The target was a YhgA-like transposase from Gammaproteobacteria.

Target sequence: MSHDQNFKNLILDYPRAALEFFAREEIESIPPTARITPVRQEQLQDRLGEHFRELDTPLLVESPEGEKEAVLFILEEETTTWHFSIHRLARYCLDLAELLETERVVPVVIFLKPGQYPRSLYLGTTRNTYLGFRFVTADLGT

Starting minibinder sequence: SAEIERERRNLESELDFLRHFRPLVQAYGRDTGMDGSPAYRKLIRAIENRIRRAERALAELDRQQ

A model of the two together, with the target as the first chain:
């Protein structure tokens, strides 16, 4: 069983604590009335195909009123460019938003080692930005 | 048996991850000021409890061999 699988198992057993600890910039406290469920793997594979990583941990946070927010946890043990791709992360977030029919998608990357990685992706020219993408980081390796 | 050896490898992998992850979470909690929060305490307790359970399960497998 890999580190990614063991991380996934930990997050799935303690989703509220994981959200409040690793995604604190976006989530300070989740009310007890909110429902937190994992996005089913079959649903991800059927819709996302090659962009889905089986061990990624997307959680759906639903209010009693039906408001939805998706939080995607990514564990990165290496920070080299061949391991971490901001373009793949951005595609995953867009696919997830379409699948779950919400634009409230929060990518959270947990880095276990220090390194250099892009913090943002902007598509456009010197005159205009046509798409901007950022993500929450937990830099555990510093 | 193959089943016992597979379970042993799974438990050893879990311990390897949790023992590596725990100090990183602790250091991150200190660096961010989260080490006093309920989320931190619950997460660290969860990691510690899982380590203890895996160690007990591994010891039980050793007795069965």
């Amino acid at each position: 069983m890999s580190h990614d699988q063991n991380f996934k198992n930990l997050i799935l057993d303690y989703p509220r604590a994981a959200l409040e600890f690793f995604a604190r910039e976006e989530i300070e406290s989740i009310p007890p009335t909110a429902r937190i469920t994992p996005v089913r793997q079959e649903q991800l594979q059927d819709r996302l195909g090659e962009h889905f990583r089986e061990l990624d941990t997307p959680l759906l946070v639903e209010s009693p009123e039906g408001e939805k927010e998706a939080v995607l946890f990514i564990l990165e043990e290496e920070t080299t460019t061949w391991h971490f791709s901001i373009h793949r992360l951005a595609r995953y977030c867009l696919d997830l938003a379409e699948l779950l029919e919400t634009e409230r998608v929060v990518p959270v990357v947990i880095f276990l080692k220090p390194g250099q990685y892009p913090r943002s992706l902007y598509l456009g020219t010197t005159r205009n930005t046509y798409l901007g993408f950022r993500f929450v980081t937990a830099d555990l390796g510093t | 048996s193959a089943e016992i050896e597979r379970e042993r490898r799974n438990l050893e992998s879990e311990l390897d991850f949790l023992r590596h992850f725990r100090p990183l979470v602790q250091a991150y909690g200190r660096d961010t000021g989260m080490d006093g929060s309920p989320a931190y305490r619950k997460l660290i307790r969860a990691i510690e409890n899982r380590i203890r359970r895996a160690e007990r399960a591994l010891a039980e497998l050793d007795r069965q061999q």

All structures and binding outcomes here were computed, not measured.

## Candidate 1

Swapping in F17M+K42R was predicted to leave a weaker binder, so the starting design remained the template. In the binder's first helix, Phe17 had rested against target His3, Asn6 and Phe7, and methionine no longer reached Phe7. In the second helix, Arg42 traded lysine's packing against target Tyr14 and Ala17 for a salt bridge to Glu20. Binder Leu43 also left target Leu10. The lost packing may have outweighed the new charge pair.

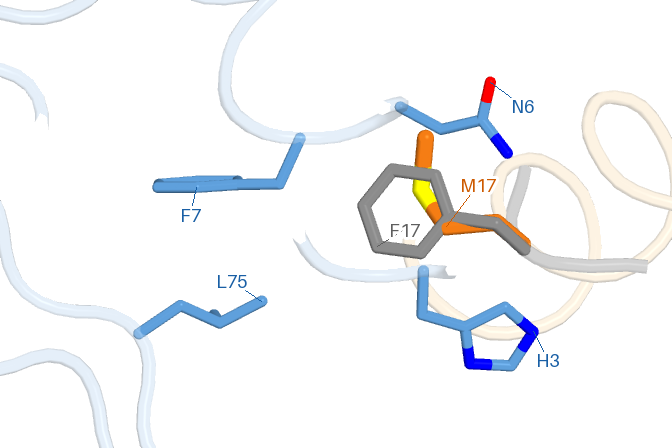
F17M, with the old side chain in gray, the new one in orange, and target His3, Asn6, Phe7 and Leu75 in blue. Dashes in these pictures mark polar contacts in a single prediction; some don't hold up in repeat predictions, and the text doesn't count them.

## Candidate 2

Predicted affinity for F17L+Y28F showed a large decline from the template. Both positions lay in the first helix, where Phe17 had covered target His3, Asn6 and Phe7, and Tyr28 had met target Phe21, Ala138, Asp139 and Leu140. The candidate could not be placed reliably on the target, so no new contacts could be read and neither change could be singled out.

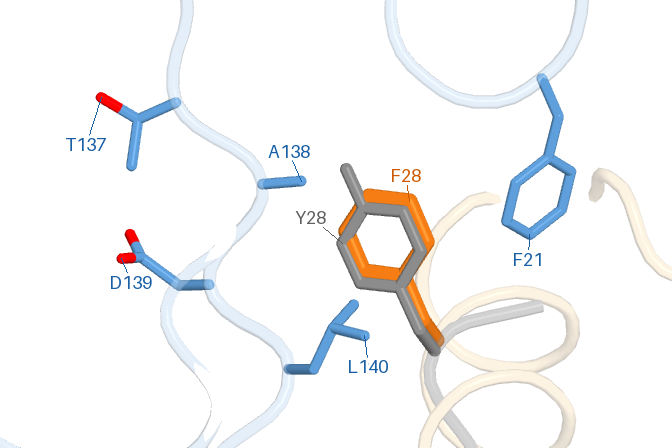
Y28F beside target Phe21, Ala138, Asp139 and Leu140.

## Candidate 3

Modelled engagement of the target by the F21I+A39I variant waned sharply. Binder Phe21, in the first helix, had occupied a hydrophobic patch formed by target Phe7, Leu10, Phe22, Leu112 and Leu140. The shorter, branched isoleucine found no lasting contact there, which probably explained much of the decline. Binder Ile39 met target Glu20 and Phe21 as alanine had, but its second-helix neighbours Lys42 and Leu43 lost target Ala17 and Leu10, respectively.

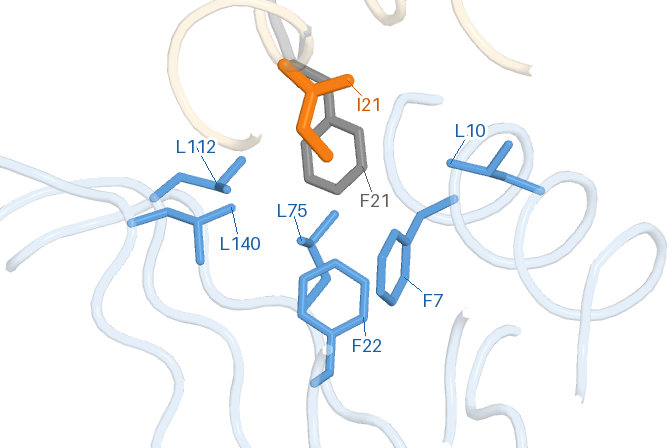
F21I among target Phe7, Leu10, Phe22, Leu112 and Leu140.

## Candidate 4

When F17L+R50S was introduced into the template, predicted binding was greatly weakened. Binder Leu17 lay against target Glu77 instead of His3, Asn6 and Phe7, and binder Ser13 and Asp16 lost their hydrogen bonds to target Met1 and His3. This suggested that the ring had helped seat the first helix against the target's N-terminal end. In the second helix, Ser50 gave up the salt bridge to target Asp13.

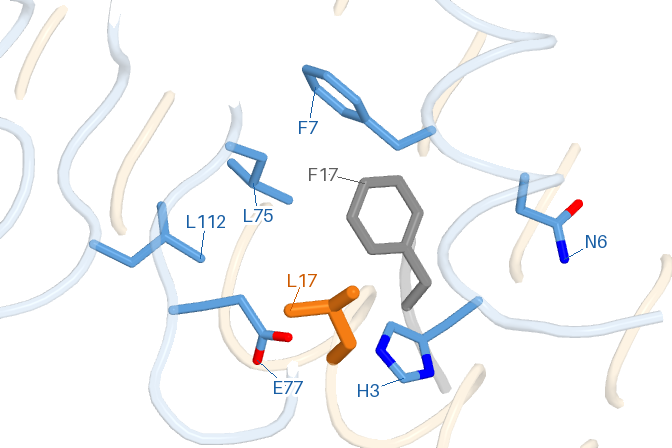
F17L with target His3, Asn6, Phe7 and Glu77.

## Candidate 5

Computed binding after E14Y+Y28L was worse than that of the template. Binder Tyr14, in the first helix, leaned on target Asn6 as glutamate had. Binder Leu28 touched target Phe21 and Phe22 but let go of Ala138, Asp139 and Leu140, perhaps because it lacked tyrosine's reach. Some new packing appeared along the first helix, while binder Phe21 lost target Leu140 and binder Leu43 lost target Leu10 and Phe22.

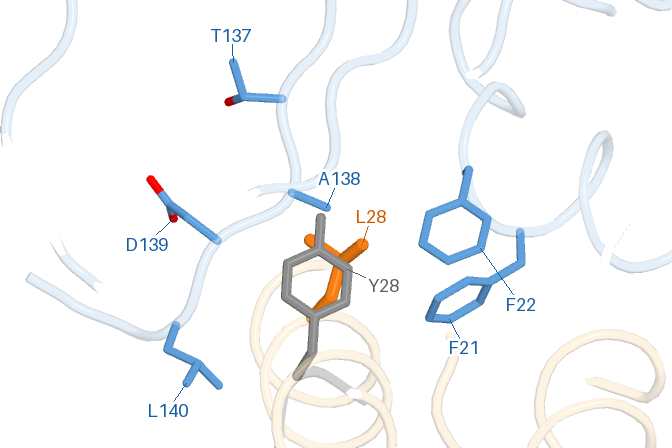
Y28L near target Phe21, Phe22, Ala138, Asp139 and Leu140.

## Candidate 6

Once S13G+I47V was introduced, the binder was predicted to be neither tighter nor weaker, and the changes were not kept. Gly13 in the first helix lost serine's hydrogen bond to the backbone of target Met1. Val47 in the second still reached target Leu10, although binder Phe21 and Leu43 shed some packing. The hydrogen bond seemed dispensable, as can happen where water offers an alternative partner.

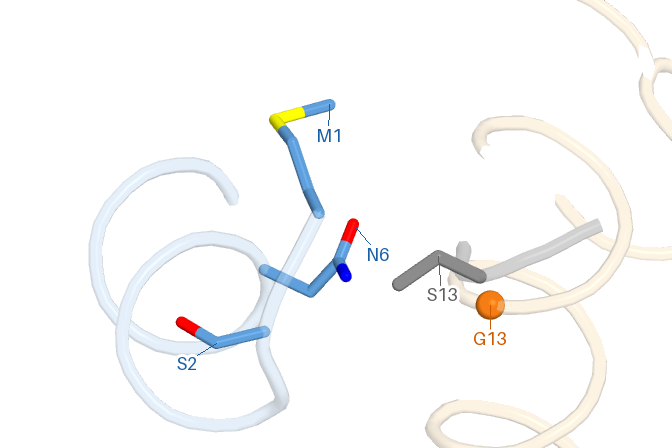
S13G beside target Met1, Ser2 and Asn6.

## Candidate 7

Swapping in F21Y+M34W gave a far weaker binder in the prediction. Binder Tyr21 retained target Phe7, Leu112 and Leu140 but lost Leu10 and Phe22. Its hydroxyl may have been costly to accommodate among these nonpolar side chains. In the loop between the binder's helices, Trp34 kept methionine's contact with target Arg24 but not with target Phe21, so either change could have contributed.

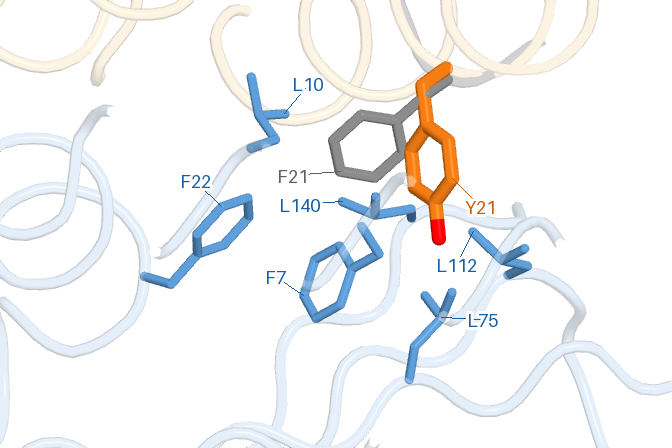
F21Y among target Phe7, Leu10, Phe22, Leu112 and Leu140.

## Candidate 8

Predicted affinity for D31R+L43F showed an improvement, and this candidate became the template. In the second helix, Leu43 had touched target Leu10, Phe21 and Phe22. Phenylalanine kept these and extended to Ile11, Ala17 and Ala18, apparently filling the hydrophobic surface more completely.

Late in the first helix, Asp31 had lacked a stable partner, whereas Arg31 hydrogen-bonded to the backbone of target Asp139 and Thr142 and lay against the latter. Binder Lys42 also gained a salt bridge to target Glu20, while the first helix lost some packing elsewhere. Neither change was tested alone.

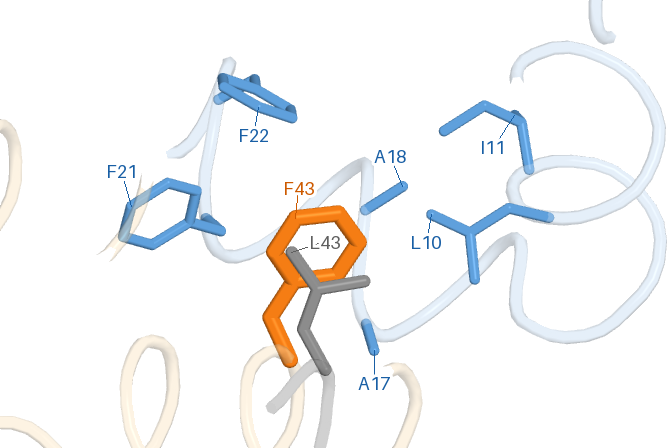
L43F with target Leu10, Ile11, Ala17, Ala18, Phe21 and Phe22.

## Candidate 9

Modelled engagement by the A46L+R50E variant persisted essentially unchanged, and the template was retained. In the second helix, Leu46 rested on target Tyr14 as alanine had. Binder Glu50 placed a negative charge near target Asp13, and the salt bridges from binder Arg50 and Arg53 to that residue disappeared. Glu50 also packed against and hydrogen-bonded to target Tyr14, which may have offset the repulsion.

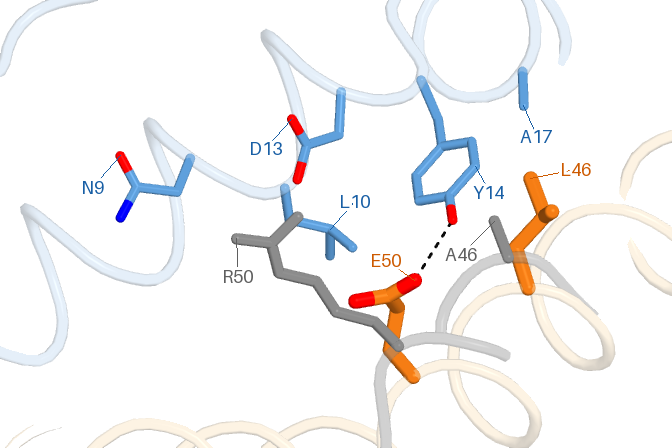
A46L+R50E near target Asn9, Asp13 and Tyr14.

## Candidate 10

When S13H+F17S was introduced, computed binding was severely weakened. Binder His13 touched target Met1 but lacked serine's hydrogen bonds to Met1 and Asn6. Binder Ser17 hydrogen-bonded to target His3 and Asn6 while losing Phe7. Binder Phe21 exchanged target Leu112 and Leu140 for His3 and Asn6, suggesting that the first helix had slipped from its hydrophobic seat.

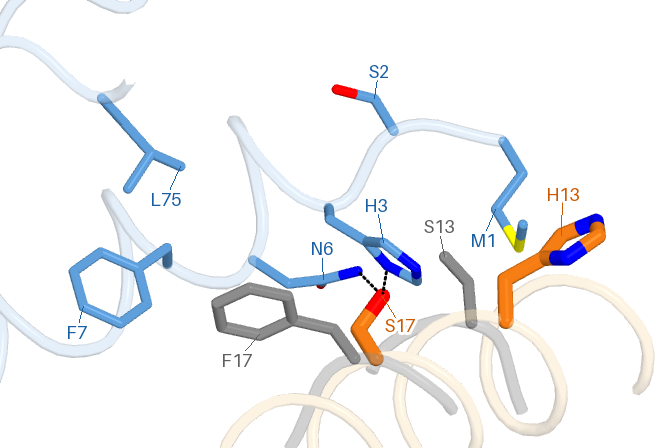
S13H+F17S beside target Met1, His3, Asn6 and Phe7.

## Candidate 11

Predicted binding after E14S+L24D was on par with that of the template, which stayed in place. Binder Ser14 formed a hydrogen bond to target Asn6, which glutamate had only grazed. Further along the first helix, Asp24 kept leucine's contact with target Leu140. Tolerance of a charge there suggested that position 24 lay at the rim of the hydrophobic patch.

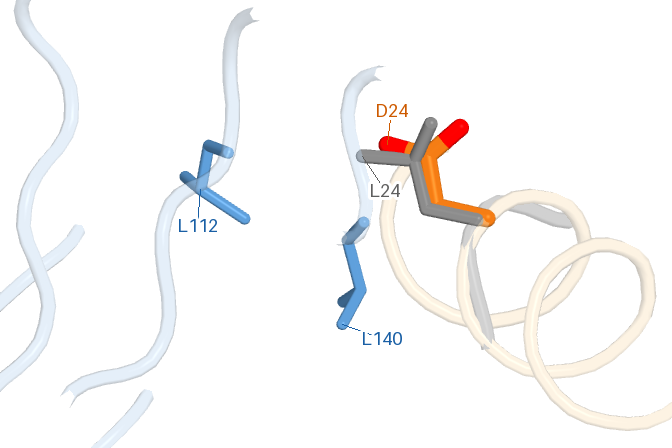
L24D beside target Leu112 and Leu140.

## Candidate 12

Once F21W+A39S was introduced, the binder was expected to bind far more weakly. Binder Trp21 reached further than phenylalanine, adding target Phe22, Leu75 and Ile110, but lost Leu10. Binder Ser39 stayed against target Glu20. Binder Asn10 and Arg50 parted from target Met1 and Asn9, respectively, so the bulkier ring may have gained its contacts at the expense of the overall fit.

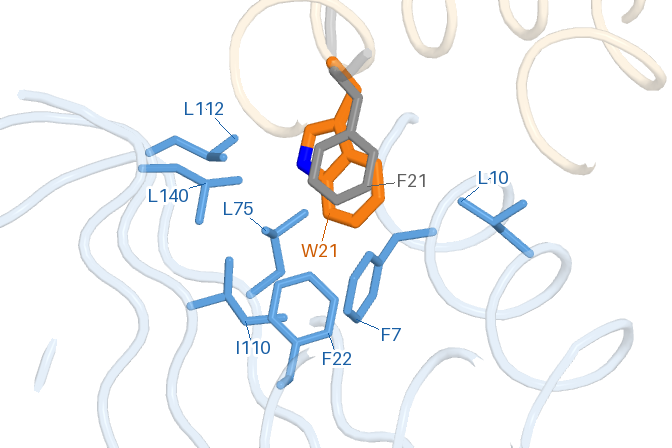
F21W among target Phe7, Leu10, Phe22, Leu75, Ile110, Leu112 and Leu140.

## Candidate 13

Swapping in L18F+F21L left a weaker predicted binder. Binder Leu21 lost target Phe7 and only brushed Leu10, Leu112 and Leu140. One turn earlier, Phe18 kept target Leu10 and added Asn6, but a ring there apparently could not replace the one at position 21. The salt bridge from binder Lys42 to target Glu20 was also lost.

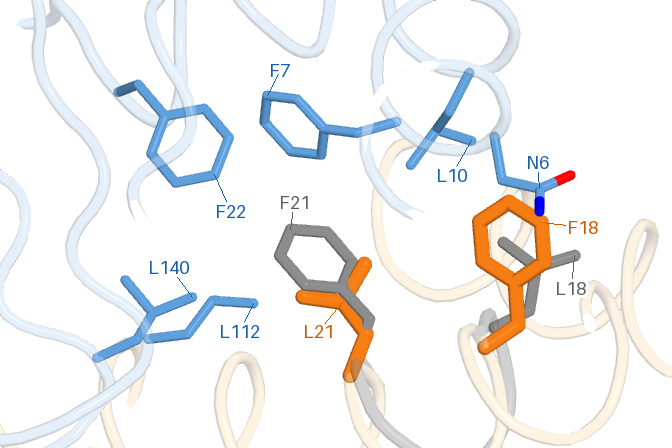
L18F+F21L with target Asn6, Phe7, Leu10, Leu112 and Leu140.

## Candidate 14

Predicted affinity for R31F+M34I showed no real departure from the template, and neither change was carried forward. Binder Phe31 lost arginine's hydrogen bonds to target Asp139 and Thr142 and found no firm replacement. In the loop, Ile34 preserved the packing against target Phe21. This hinted that Phe43 had mattered more than Arg31 in candidate 8, although new packing of binder Arg50 against target Leu10 and Tyr14 could have masked a loss.

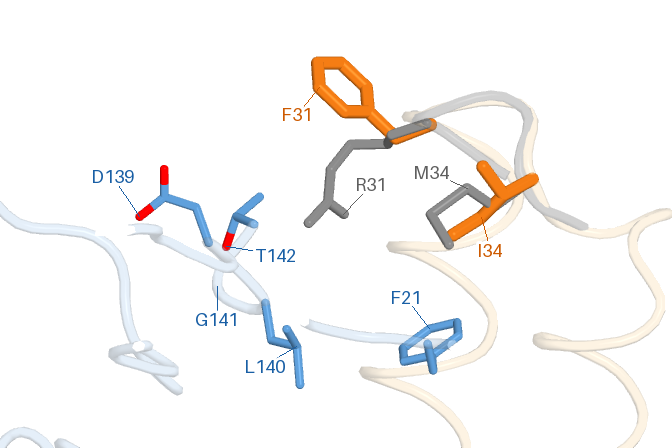
R31F+M34I near target Phe21, Asp139 and Thr142.

## Candidate 15

Modelled engagement by the E14K+N49R variant waned. Before and after the changes, binder position 14 only skimmed target Asn6, and position 49 in the second helix only skimmed target Tyr14. Binder Asn10 lost target Met1, while binder Arg50 gained target Leu10. Both changes made the binder more positive, but the contacts did not explain the decline.

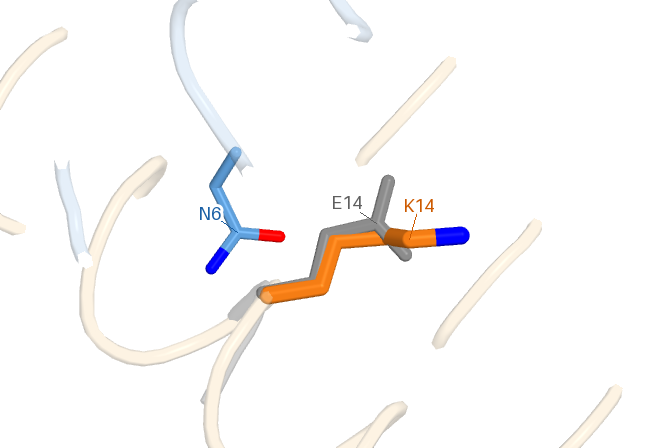
E14K beside target Asn6.

## Candidate 16

When F17T+R31K was introduced, predicted binding was greatly weakened. Binder Lys31 still hydrogen-bonded to target Asp139 and Thr142, which made position 17 the likelier cause. Like serine before it, Thr17 formed hydrogen bonds to target His3 and Asn6 but did not reach Phe7. Small polar side chains seemed a poor exchange for aromatic packing here.

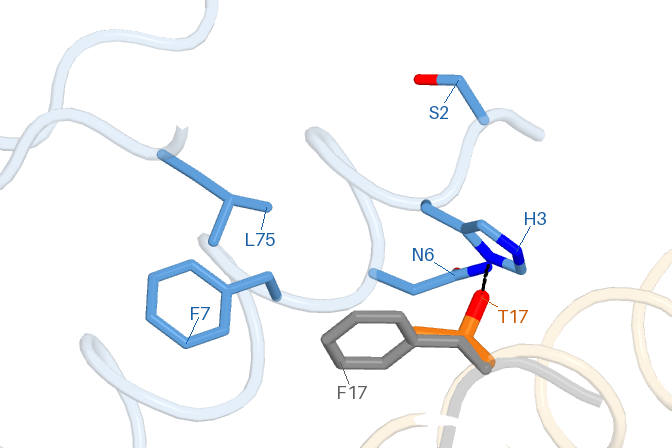
F17T with target His3, Asn6 and Phe7.

## Candidate 17

Computed binding after E14L+F21I was worse than that of the template. Binder Leu14 settled more closely against target Asn6 than glutamate had. Binder Ile21, however, lost target Phe7 and Leu140 and made only glancing contact with Leu10 and Leu112, and binder Leu24 also left target Leu140. Isoleucine again appeared too short to span this patch.

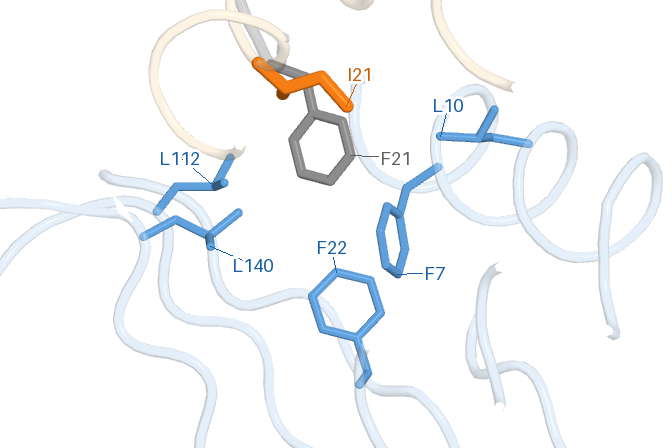
F21I near target Phe7, Leu10, Leu112 and Leu140.

## Candidate 18

Once F21W+I47M was introduced, the binder became far weaker in the prediction. Binder Met47 kept isoleucine's contact with target Leu10, while Trp21 again lost that residue and extended to target Leu75 and Ile110. The salt bridge from binder Arg53 to target Asp13 also broke. A second large decline, with a different accompanying change, pointed to tryptophan being too bulky for the site.

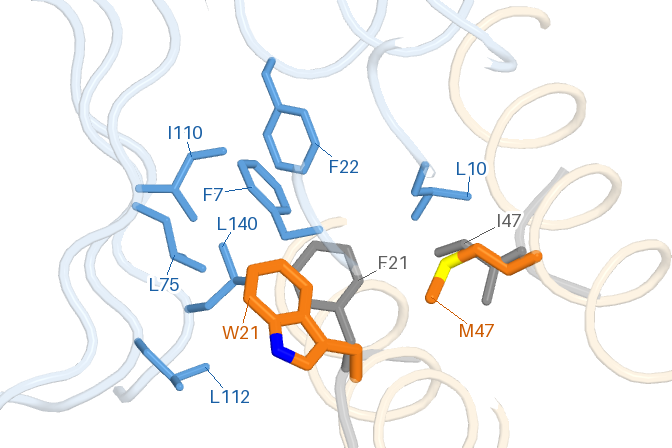
F21W+I47M with target Phe7, Leu10, Leu75, Ile110, Leu112 and Leu140.

## Candidate 19

Swapping in E14A+R50A was predicted to leave a stronger binder, which became the template. Binder Ala14 scarcely met target Asn6, much like glutamate. Binder Ala50 gave up the packing against target Asn9 and the salt bridge to Asp13, and only grazed Leu10 and Tyr14. These contacts did not account for the gain. Alanine favors helices and has no flexible side chain to immobilize on binding, which may have helped, but the two changes were not separated.

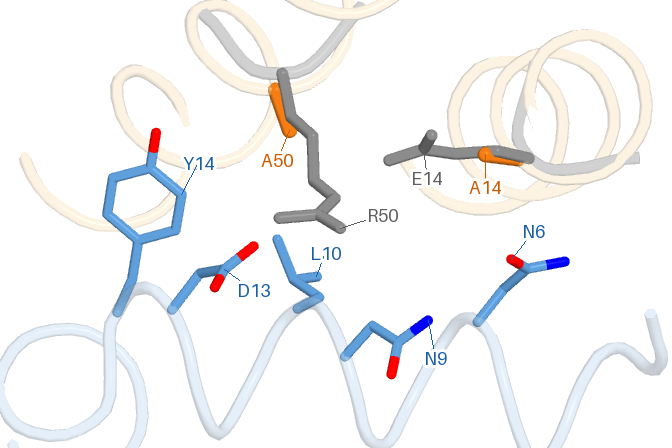
E14A+R50A with target Asn6, Asn9, Leu10, Asp13 and Tyr14.

## Final design

The best design was candidate 19, which carried E14A+D31R+L43F+R50A relative to the start. It was predicted to bind far better than the starting design, and its interface was modelled with confidence.

Final sequence: SAEIERERRNLESALDFLRHFRPLVQAYGRRTGMDGSPAYRKFIRAIENAIRRAERALAELDRQQ

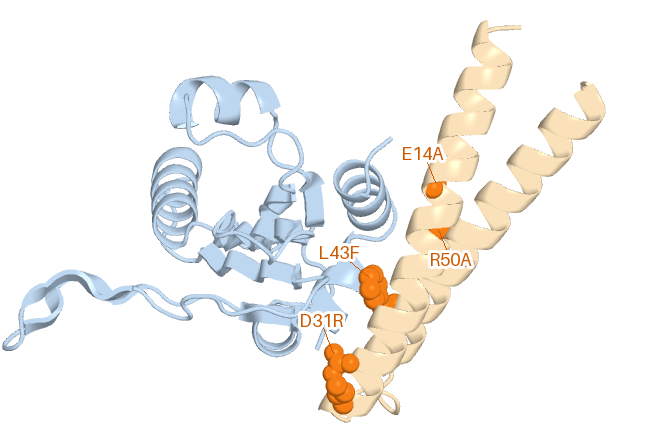
The final complex, with the target in pale blue, the binder in pale orange, and the side chains of E14A+D31R+L43F+R50A as orange spheres.

## What the predictions favored

The predictions favored an aromatic core of binder Phe17 against target His3, Asn6 and Phe7, binder Phe21 against target Phe7, Leu10, Leu112 and Leu140, and binder Phe43 against target Leu10, Ala17, Ala18, Phe21 and Phe22. Binder Tyr28, spanning target Phe21 and Ala138 to Leu140, also seemed worth keeping. Because changes came in pairs, these assignments remained inferences.

The edges were more permissive. Binder positions 13, 24, 31, 34, 46 and 47 each accepted a replacement with little predicted effect, though only nonpolar ones were tried at the last three. Alanines at 14 and 50 were favored together, and a salt bridge from position 50 to target Asp13 was unnecessary in the final design, where binder Arg53 supplied one.

The predictions disfavored adding positive charge at binder positions 14 and 49 together, and every candidate that replaced binder Phe17 or Phe21. Aliphatic and small polar side chains fared poorly at 17, as did shorter, bulkier or hydroxyl-bearing ones at 21. At both positions, the fit of a plain phenyl ring appeared to matter more than extra hydrogen bonds or wider contact.